# Mutating a minibinder against NADH ubiquinone oxidoreductase

The target is NADH ubiquinone oxidoreductase from Gammaproteobacteria, or possibly one domain of it.

Target sequence: MNKFKASILSLLLIAPVSTLSADKLMIDNFDAQSRQAWAYFSDQVMGGVSVGTVDYIDRDGESYAHMTGEVSTDNNGGFIQIRRSIAKGSVSSATGVYLKVRGNSQQYFIHLRTSGTVLPWQYYQAGFETSGDWQIVRLPLADFKGSGSWLRKSLVPGSIRSIGVLAYGRDHSAEIDVAEIGFYN

Starting binder: EEEKFELGHLPGSIAEKIDEALEKYNIDPEDYVDEGDNPYEIYIRPDVPEPFLEELRKAYEKYLEEINQ

In silico complex, binder last:
């Protein structure tokens, strides 16, 4: 009993599966070499009265920045921060900032300054919450807000010149650890 | 010679005037402005377009008047 099935040549259309994964462009893991790029300062540079410090901790195979202080809005102040430069064009493909953080359940901020934000009141910022456990925070660049309505240029990733981690904008006790910070696309 | 400005918090209306001047004169701040130890200390290079420098000096003088009140 011969059964001949006509084999229909099925064209197997394998649709390309576009897997868009966010690639990290890590700027800092706070090892002994990279931590030298960071500077701490407070609103005292503009006459404020906030106090704080940064310590760099090596514990259990992990390196991190530990920023603590007391933020006061007195004297038109209201911040402590650590900040580093970003080389021109080095993050031109970025779509967001990421960081590995933990803290005291306060809100903290990332400030980005660009070639167009030369003056102290000019920055783009996004806020994030902390918890007592290490977490990855992702902040899309599209969610960053300019410091005032007069800041008219859109944030352009290639124009980014510095990144800061801030306790900002209100009276509070600051305690935040940052183990990793960078950009993603 | 570079001209130093130590800036505190300027009123938003003064800050807006400076931002408008940057746009009006098509100034790229990277070409004319150097940062000191922090973003609140800036140095202006002498080859900056003079009309912009005049507006910056006026804004700075107004700032100094306000912090002395």
């Amino acid at each position: 009993m011969n059964k001949f099935k006509a084999s229909i040549l099925s064209l197997l259309l394998i649709a390309p599966v576009s897997t868009l994964s966010a690639d990290k462009l890590m700027i800092d893991n706070f090892d002994a070499q990279s931590r030298q790029a960071w500077a701490y300062f407070s609103d005292q540079v503009m006459g404020g009265v906030s106090v704080g410090t940064v310590d760099y901790i090596d514990r259990d195979g992990e390196s991190y920045a530990h920023m603590t202080g007391e933020v006061s809005t007195d004297n038109n102040g209201g911040f402590i921060q650590i900040r580093r430069s970003i080389a021109k064009g080095s993050v031109s493909s970025a779509t967001g900032v990421y960081l590995k953080v933990r803290g005291n359940s306060q809100q903290y901020f990332i400030h980005l300054r660009t070639s167009g934000t030369v003056l102290p009141w000019q920055y783009y910022q996004a806020g994030f919450e902390t918890s007592g456990d290490w977490q990855i925070v992702r902040l899309p660049l599209a969610d960053f807000k300019g410091s005032g309505s007069w800041l008219r240029k859109s944030l352009v990733p290639g124009s980014i010149r510095s990144i800061g981690v801030l306790a900002y904008g209100r009276d509070h006790s600051a305690e935040i650890d940052v183990a990793e910070i960078g950009f993603y696309n | 010679e570079e001209e130093k400005f130590e800036l505190g918090h300027l009123p938003g209306s003064i800050a807006e005037k400076i931002d408008e001047a940057l746009e009006k004169y098509n100034i790229d701040p990277e070409d004319y402005v150097d940062e000191g130890d922090n973003p609140y200390e800036i140095y202006i290079r002498p080859d900056v377009p003079e009309p912009f420098l005049e507006e910056l000096r006026k804004a700075y003088e107004k700032y100094l008047e306000e912090i002395n009140q």

All structures here are computed, so every effect on binding is a prediction rather than a measurement.

## Round 1: Y63F

Problem: Is the binder mutation Y63F predicted to harm or help the complex?

Solution: Neither; it is roughly neutral. Position 63 sits in the binder's second helix, where neither tyrosine nor phenylalanine makes lasting contact with the target. The lost hydroxyl appears to have no job at this stage, and the starting design remains the baseline.

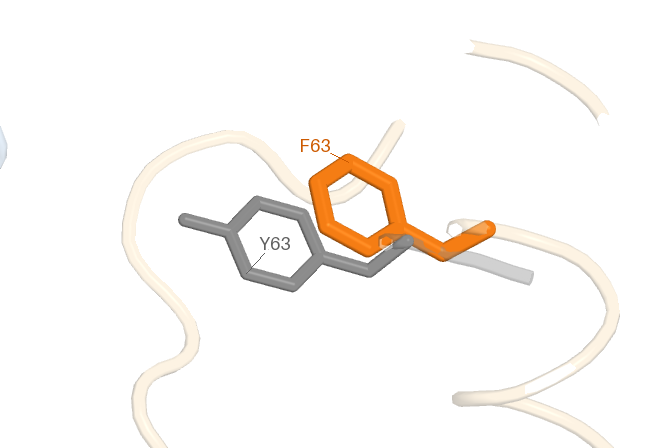
Y63F, with no target residue near enough to draw; close-ups show the old side chain in gray, the new one in orange and any target residues in blue. Each close-up shows one of several predicted models, with close polar atoms joined by dashes; the text goes by what most predictions agree on, which may be fewer bonds.

## Round 2: L7Q/E23G

Problem: Would L7Q/E23G be expected to make binding worse or better?

Solution: Worse, so the pair is dropped. Binder L7, in a loop, rests against target P120 and W121, while E23, in the first helix, has no regular partner. The variant cannot be placed reliably on the target. Polar glutamine may suit those rings poorly, and glycine may loosen the helix, but their effects cannot be separated.

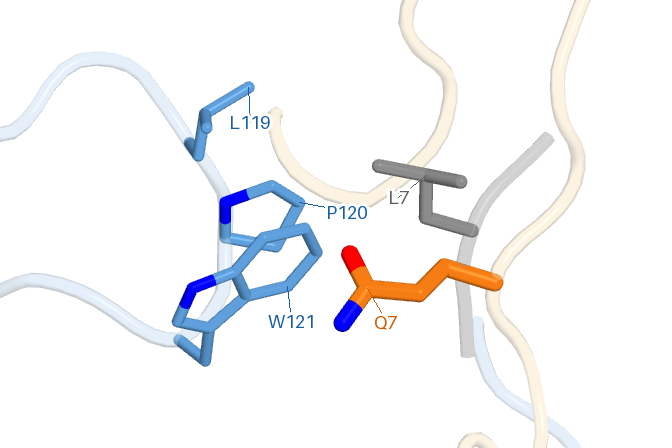
L7Q beside target L119, P120 and W121.

## Round 3: D19T

Problem: Does D19T disrupt the modelled association with the target?

Solution: No, association is essentially unaffected. In the binder's first helix, D19 hydrogen-bonds to target Q122 and leans on W150. Threonine gives up the bond but stays against the tryptophan, which seems to be enough here. The baseline keeps D19.

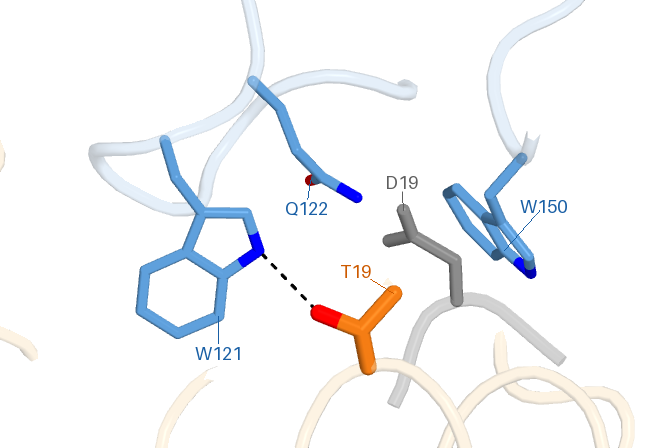
D19T with target W121, Q122 and W150.

## Round 4: E16D/Y40F

Problem: Is the E16D/Y40F version predicted to bind better than the baseline?

Solution: No, they are on par, and the baseline stands. Shortening E16 in the binder's first helix removes its contact with target W150. Binder Y40, in a loop, nestles among target F41, V45, M46, F79 and P120, and phenylalanine retains all but F41. The ring probably does most of the work in this hydrophobic patch.

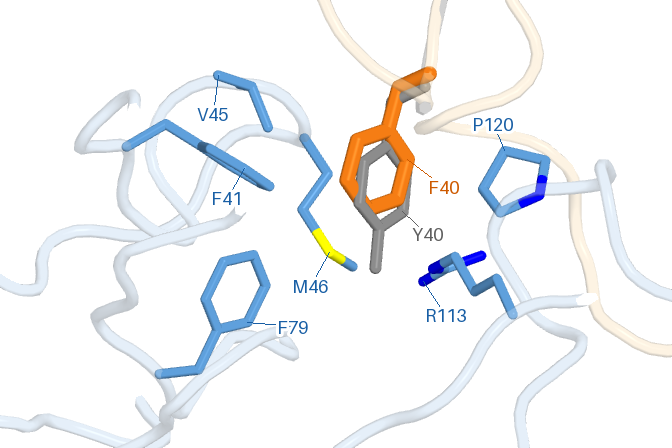
Y40F among target F41, V45, M46, F79, R113 and P120.

## Round 5: D19S/E35S

Problem: Does D19S/E35S give the target a stronger predicted partner?

Solution: No, a weaker one, which is set aside. Binder D19 normally engages target Q122 and W150, and E35, on the binder's second strand, forms a salt bridge with target R83. With both serines, no dependable binding arrangement emerges. Round 3 tolerates losing the aspartate, which casts suspicion on E35S, though serine also offers W150 less surface than threonine does.

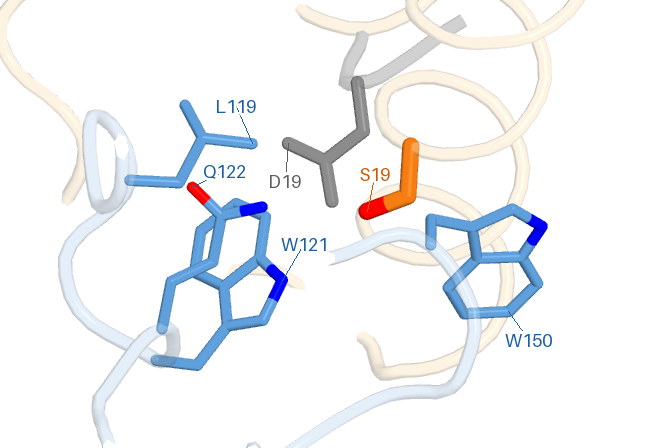
D19S near target L119, W121, Q122 and W150.

## Round 6: E30K

Problem: Does E30K represent an improvement in computed binding?

Solution: No; binding is neither better nor worse. The binder's loop residue E30 touches target S115 and pairs with R161. Lysine loses the salt bridge but lies against S115 and G116. Meanwhile, binder D19 lets go of target Q122 and W150, and binder L22 meets W150 instead. The bridge appears dispensable, but the baseline is unchanged.

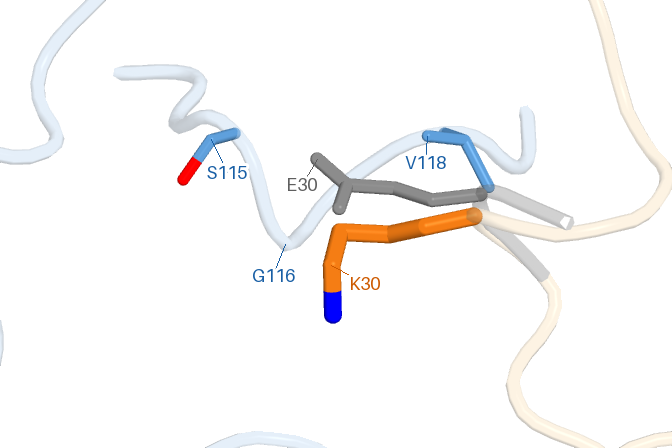
E30K near target S115, G116 and V118, with the old binder overlaid on the new pose.

## Round 7: I18R/E35Q

Problem: Is I18R/E35Q expected to be harmful or helpful to the complex?

Solution: Harmful, and it is discarded. I18, in the binder's first helix, sits against target W121, and binder E35 pairs with target R83. The variant's position on the target is uncertain. It puts a long, charged side chain into a hydrophobic contact and neutralizes a salt-bridge partner; either could be responsible.

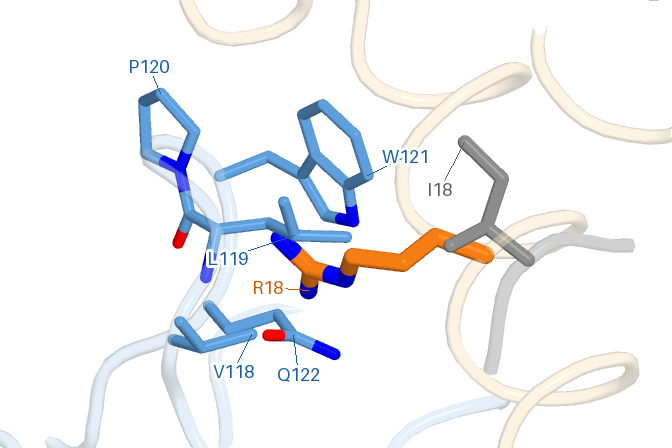
I18R by target V118, L119, P120, W121 and Q122, with the variant overlaid on the earlier design's pose.

## Round 8: E66L/I67Q

Problem: Would E66L/I67Q make the modelled binding worse or better?

Solution: Better, and this becomes the baseline. Both positions lie near the end of the binder's second helix, and neither original residue holds on to the target. L66 still does not, and Q67 only grazes target N76. An amide is a reasonable neighbor for asparagine, but so faint a contact does not explain the gain.

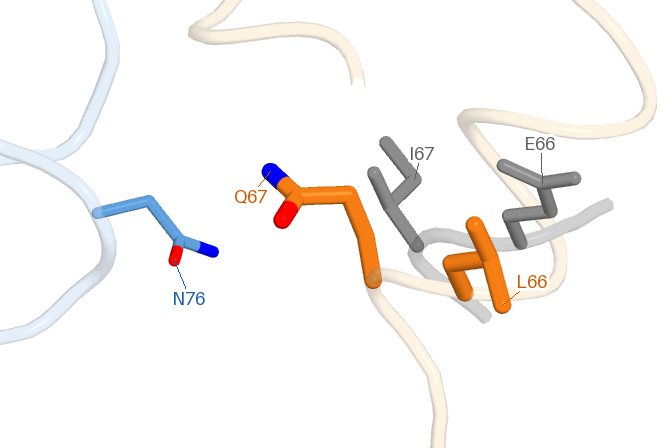
E66L and I67Q with target N76.

## Round 9: L22M/E30K/V48K

Problem: Is L22M/E30K/V48K predicted to disrupt association?

Solution: Yes, severely, so none of it is kept. In the baseline, L22 of the binder's first helix contacts target L119, binder E30 bridges to target R161, and the binder's loop residue V48 has no stable target contact. The triple mutant finds no convincing fit. E30K alone is neutral in round 6, so altered packing at 22, a disturbed fold around 48 or the combination may be at fault.

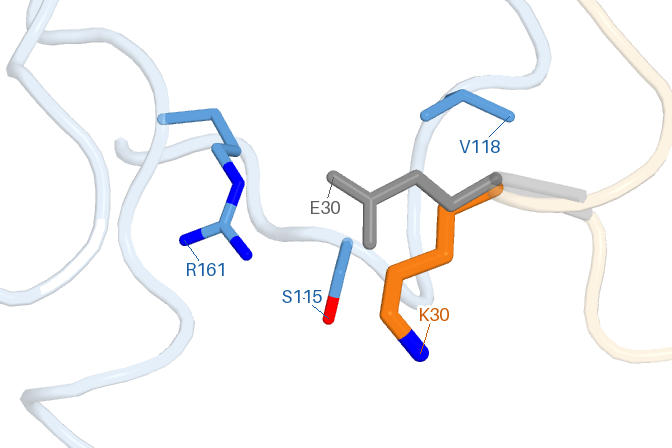
E30K near target S115, V118 and R161, with the variant superimposed on the earlier design's pose.

## Round 10: E30K/Y40H

Problem: Is the E30K/Y40H version expected to outperform the baseline?

Solution: No, it is a poorer predicted binder and is not adopted. The mutations remove binder E30's salt bridge to target R161 and replace the ring that rests on target F41, V45, M46, F79 and P120. The resulting pose is unreliable. Since E30K and Y40F have each been tolerated, the smaller, more polar histidine is the likelier cause, though it is not tested alone.

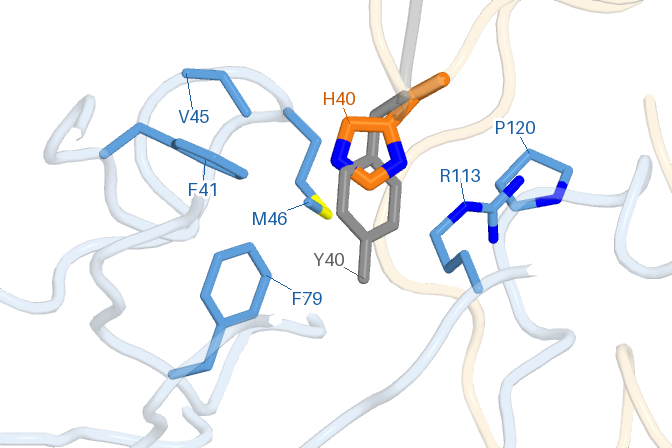
Y40H among target F41, V45, M46, F79, R113 and P120.

## Round 11: E20D

Problem: Does E20D offer the target a stronger partner in the models?

Solution: Yes, a stronger one, and it joins the baseline. E20, in the binder's first helix, lies against target W150, whereas aspartate forms a salt bridge with target R152. Contacts around W150 also shift: binder A15 now touches it, D19 hydrogen-bonds to it and E23 leaves it. The shorter acid plausibly positions its charge better while letting the helix settle against the tryptophan.

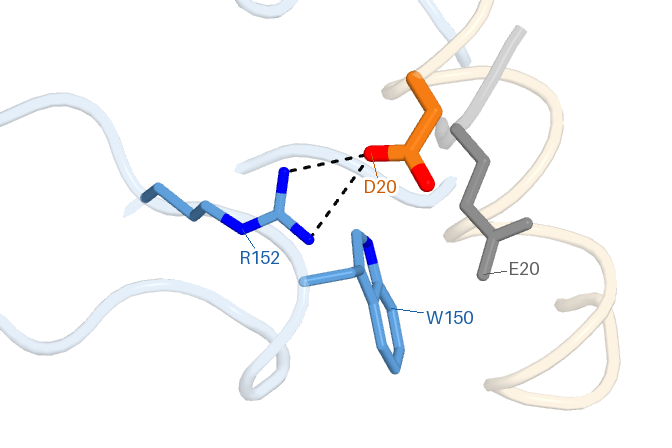
E20D with target W150 and R152.

## Round 12: E6Q

Problem: Is E6Q an improvement in predicted binding?

Solution: No; binding stays about level. E6, on the binder's first strand, has no persistent target contact. Glutamine, whose amide can donate a hydrogen bond, makes one to the backbone of target V45. That is apparently too little by itself, and the baseline keeps E6.

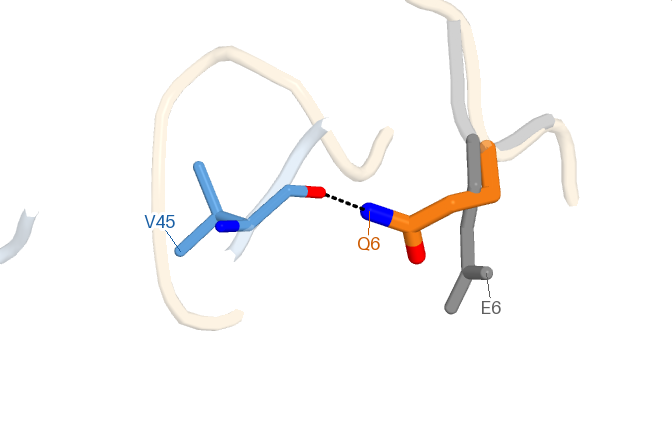
E6Q beside target V45.

## Round 13: E6Q/L56M

Problem: Is E6Q/L56M computed to harm or help the complex?

Solution: It helps, and both mutations enter the baseline. Binder Q6 again bonds to the backbone of target V45. In the binder's second helix, L56 only brushes target W121, but the longer, more flexible methionine settles against it. Because E6Q alone is neutral, L56M makes the difference, perhaps by covering more of the tryptophan, although it may need Q6 alongside.

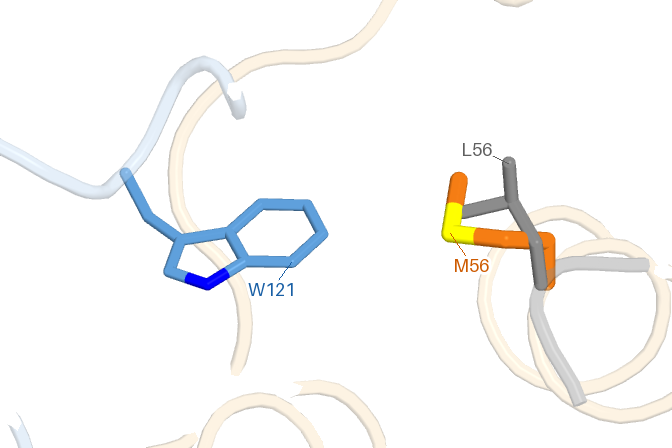
L56M beside target W121.

## Round 14: D19T/Y63F

Problem: Would D19T/Y63F be predicted to worsen or improve binding?

Solution: Worsen it, so the baseline stays. By now binder Y63 hydrogen-bonds to the backbone of target M46, and phenylalanine loses that link without replacing it. Binder T19 keeps target W150 but drops the bond to Q122. Binder H9 gains target N76, while binder Y40 and I42 lose target F41 and P120, respectively. Mutations that are harmless in the starting design can apparently carry a cost as the interface changes.

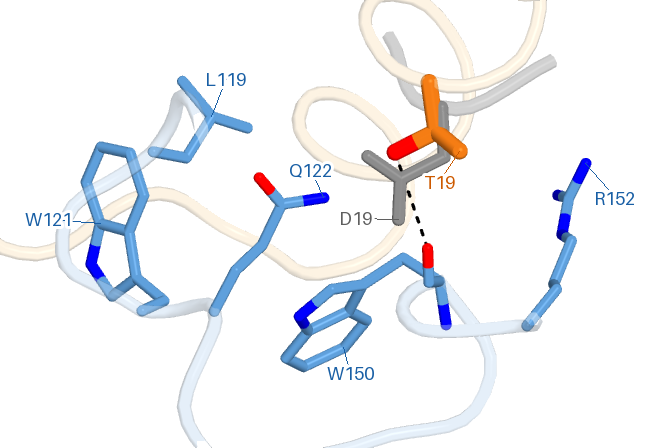
D19T with target L119, W121, Q122, W150 and R152.

## Round 15: D19T

Problem: Does D19T alone disrupt predicted association in this baseline?

Solution: Yes, it does, and it is not retained. Binder T19 again touches target W150 without bonding to Q122. Binder E16 gains a hydrogen bond to target S149, but binder Y40 and I42 once more lose target F41 and P120. Since the Q122 bond is expendable in round 3, this lost packing may be the better explanation. Y63F is not needed to produce a setback.

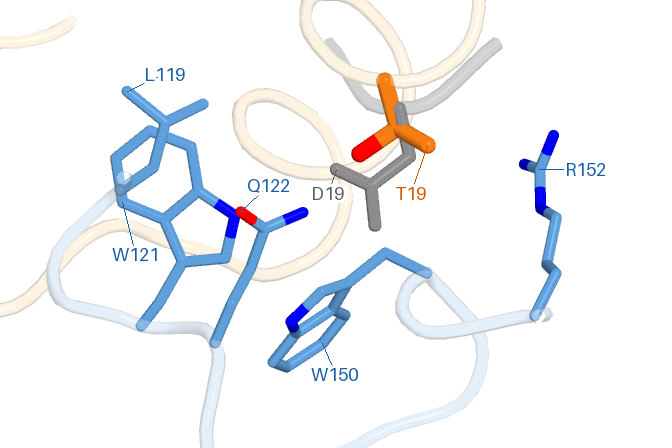
D19T near target L119, W121, Q122, W150 and R152.

## Round 16: D19T/E30K/Y63F

Problem: Is the D19T/E30K/Y63F version a better predicted binder than the baseline?

Solution: Yes, far better, and it becomes the baseline. Binder T19 trades the bond to target Q122 for one to the backbone of W150, and fits against W150 and R152. Binder K30 keeps target S115 without the R161 bridge, and F63 rests on target M46 instead of bonding to its backbone.

Elsewhere, the backbone of binder H9 bonds to target N76, and binder E16 touches and bonds to target S149. Binder L7 loses target P120, and A15 loses W121.

Only E30K separates this variant from round 14, yet it is neutral alone in round 6. The gain therefore seems cooperative: releasing R161 may let the binder shift so that threonine finds a better fit.

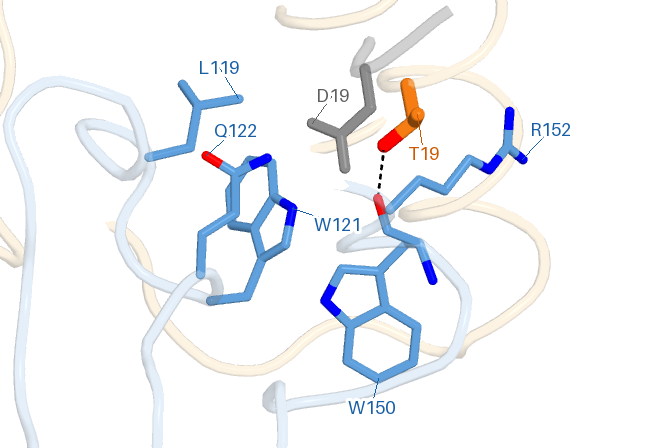
D19T alongside target L119, W121, Q122, W150 and R152.

## Round 17: I18V

Problem: Does I18V give the target a stronger computed partner?

Solution: No, an equivalent one, so the baseline keeps I18. Valine is smaller but still hydrophobic, and it stays against target W121. Binder L7 and A15 regain target P120 and W121, respectively, while binder H9 loses target M46. The site seems to accept a modest reduction in size.

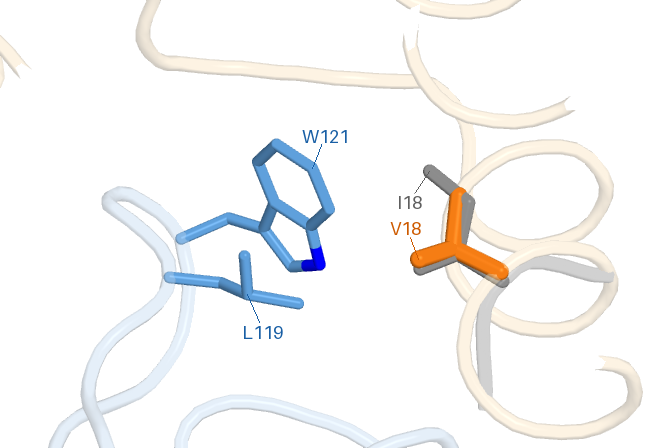
I18V with target L119 and W121.

## Round 18: I18E/K30R

Problem: Does I18E/K30R improve modelled binding?

Solution: No, it is a large regression and is rejected. Binder I18 normally contacts target W121 and K30 contacts target S115, but this variant has no trustworthy pose. K30R preserves the charge, whereas I18E puts an acid into a hydrophobic contact. Together with round 7, this points to position 18, although neither charged substitution is tested alone.

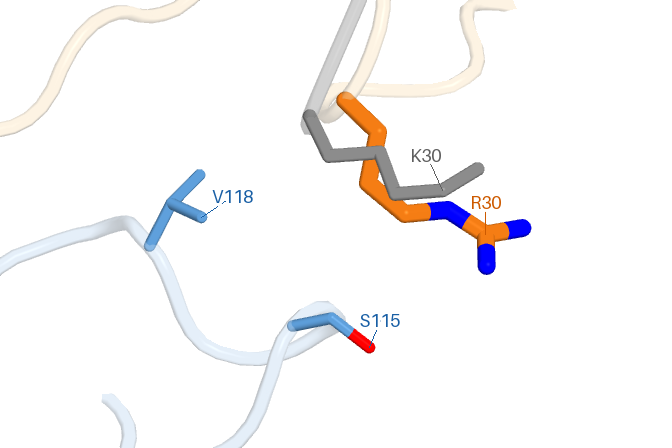
K30R near target S115 and V118, with the variant overlaid on the earlier design's pose.

## What this target wants

The best design comes from round 16 and carries E6Q/D19T/E20D/E30K/L56M/Y63F/E66L/I67Q. It is predicted to bind far better than the start, with a confidently modelled interface.

Final binder: EEEKFQLGHLPGSIAEKITDALEKYNIDPKDYVDEGDNPYEIYIRPDVPEPFLEEMRKAYEKFLELQNQ

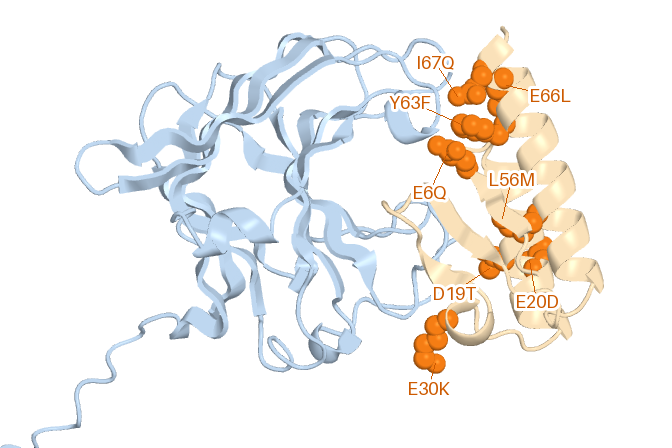
The final complex, with the target in pale blue, the binder in pale orange and side chains that differ from the start as orange spheres.

The predictions favor hydrophobic cover for target W121, supplied by binder L7, L10, I18 and M56, with valine also acceptable at 18. They favor tyrosine or phenylalanine at binder position 40, against the patch around target V45, M46, F79 and P120. Binder P29 and V33 on target V118, and N38 and P39 on target F41, add packing that no mutation tests.

For polar contacts, the models favor an acid at binder position 35 facing target R83, and aspartate at 20 facing target R152, which binder E16 and E23 also reach. Binder Q6 and Q67 offer amides to the target's backbone, though neither shows a benefit alone. Binder T19, beside target W150, is favored in combination with K30 and F63.

The predictions argue against charge at binder position 18, glutamine at 7, histidine at 40 and loss of the acid at 35, with the caveat that each is tried only alongside another mutation.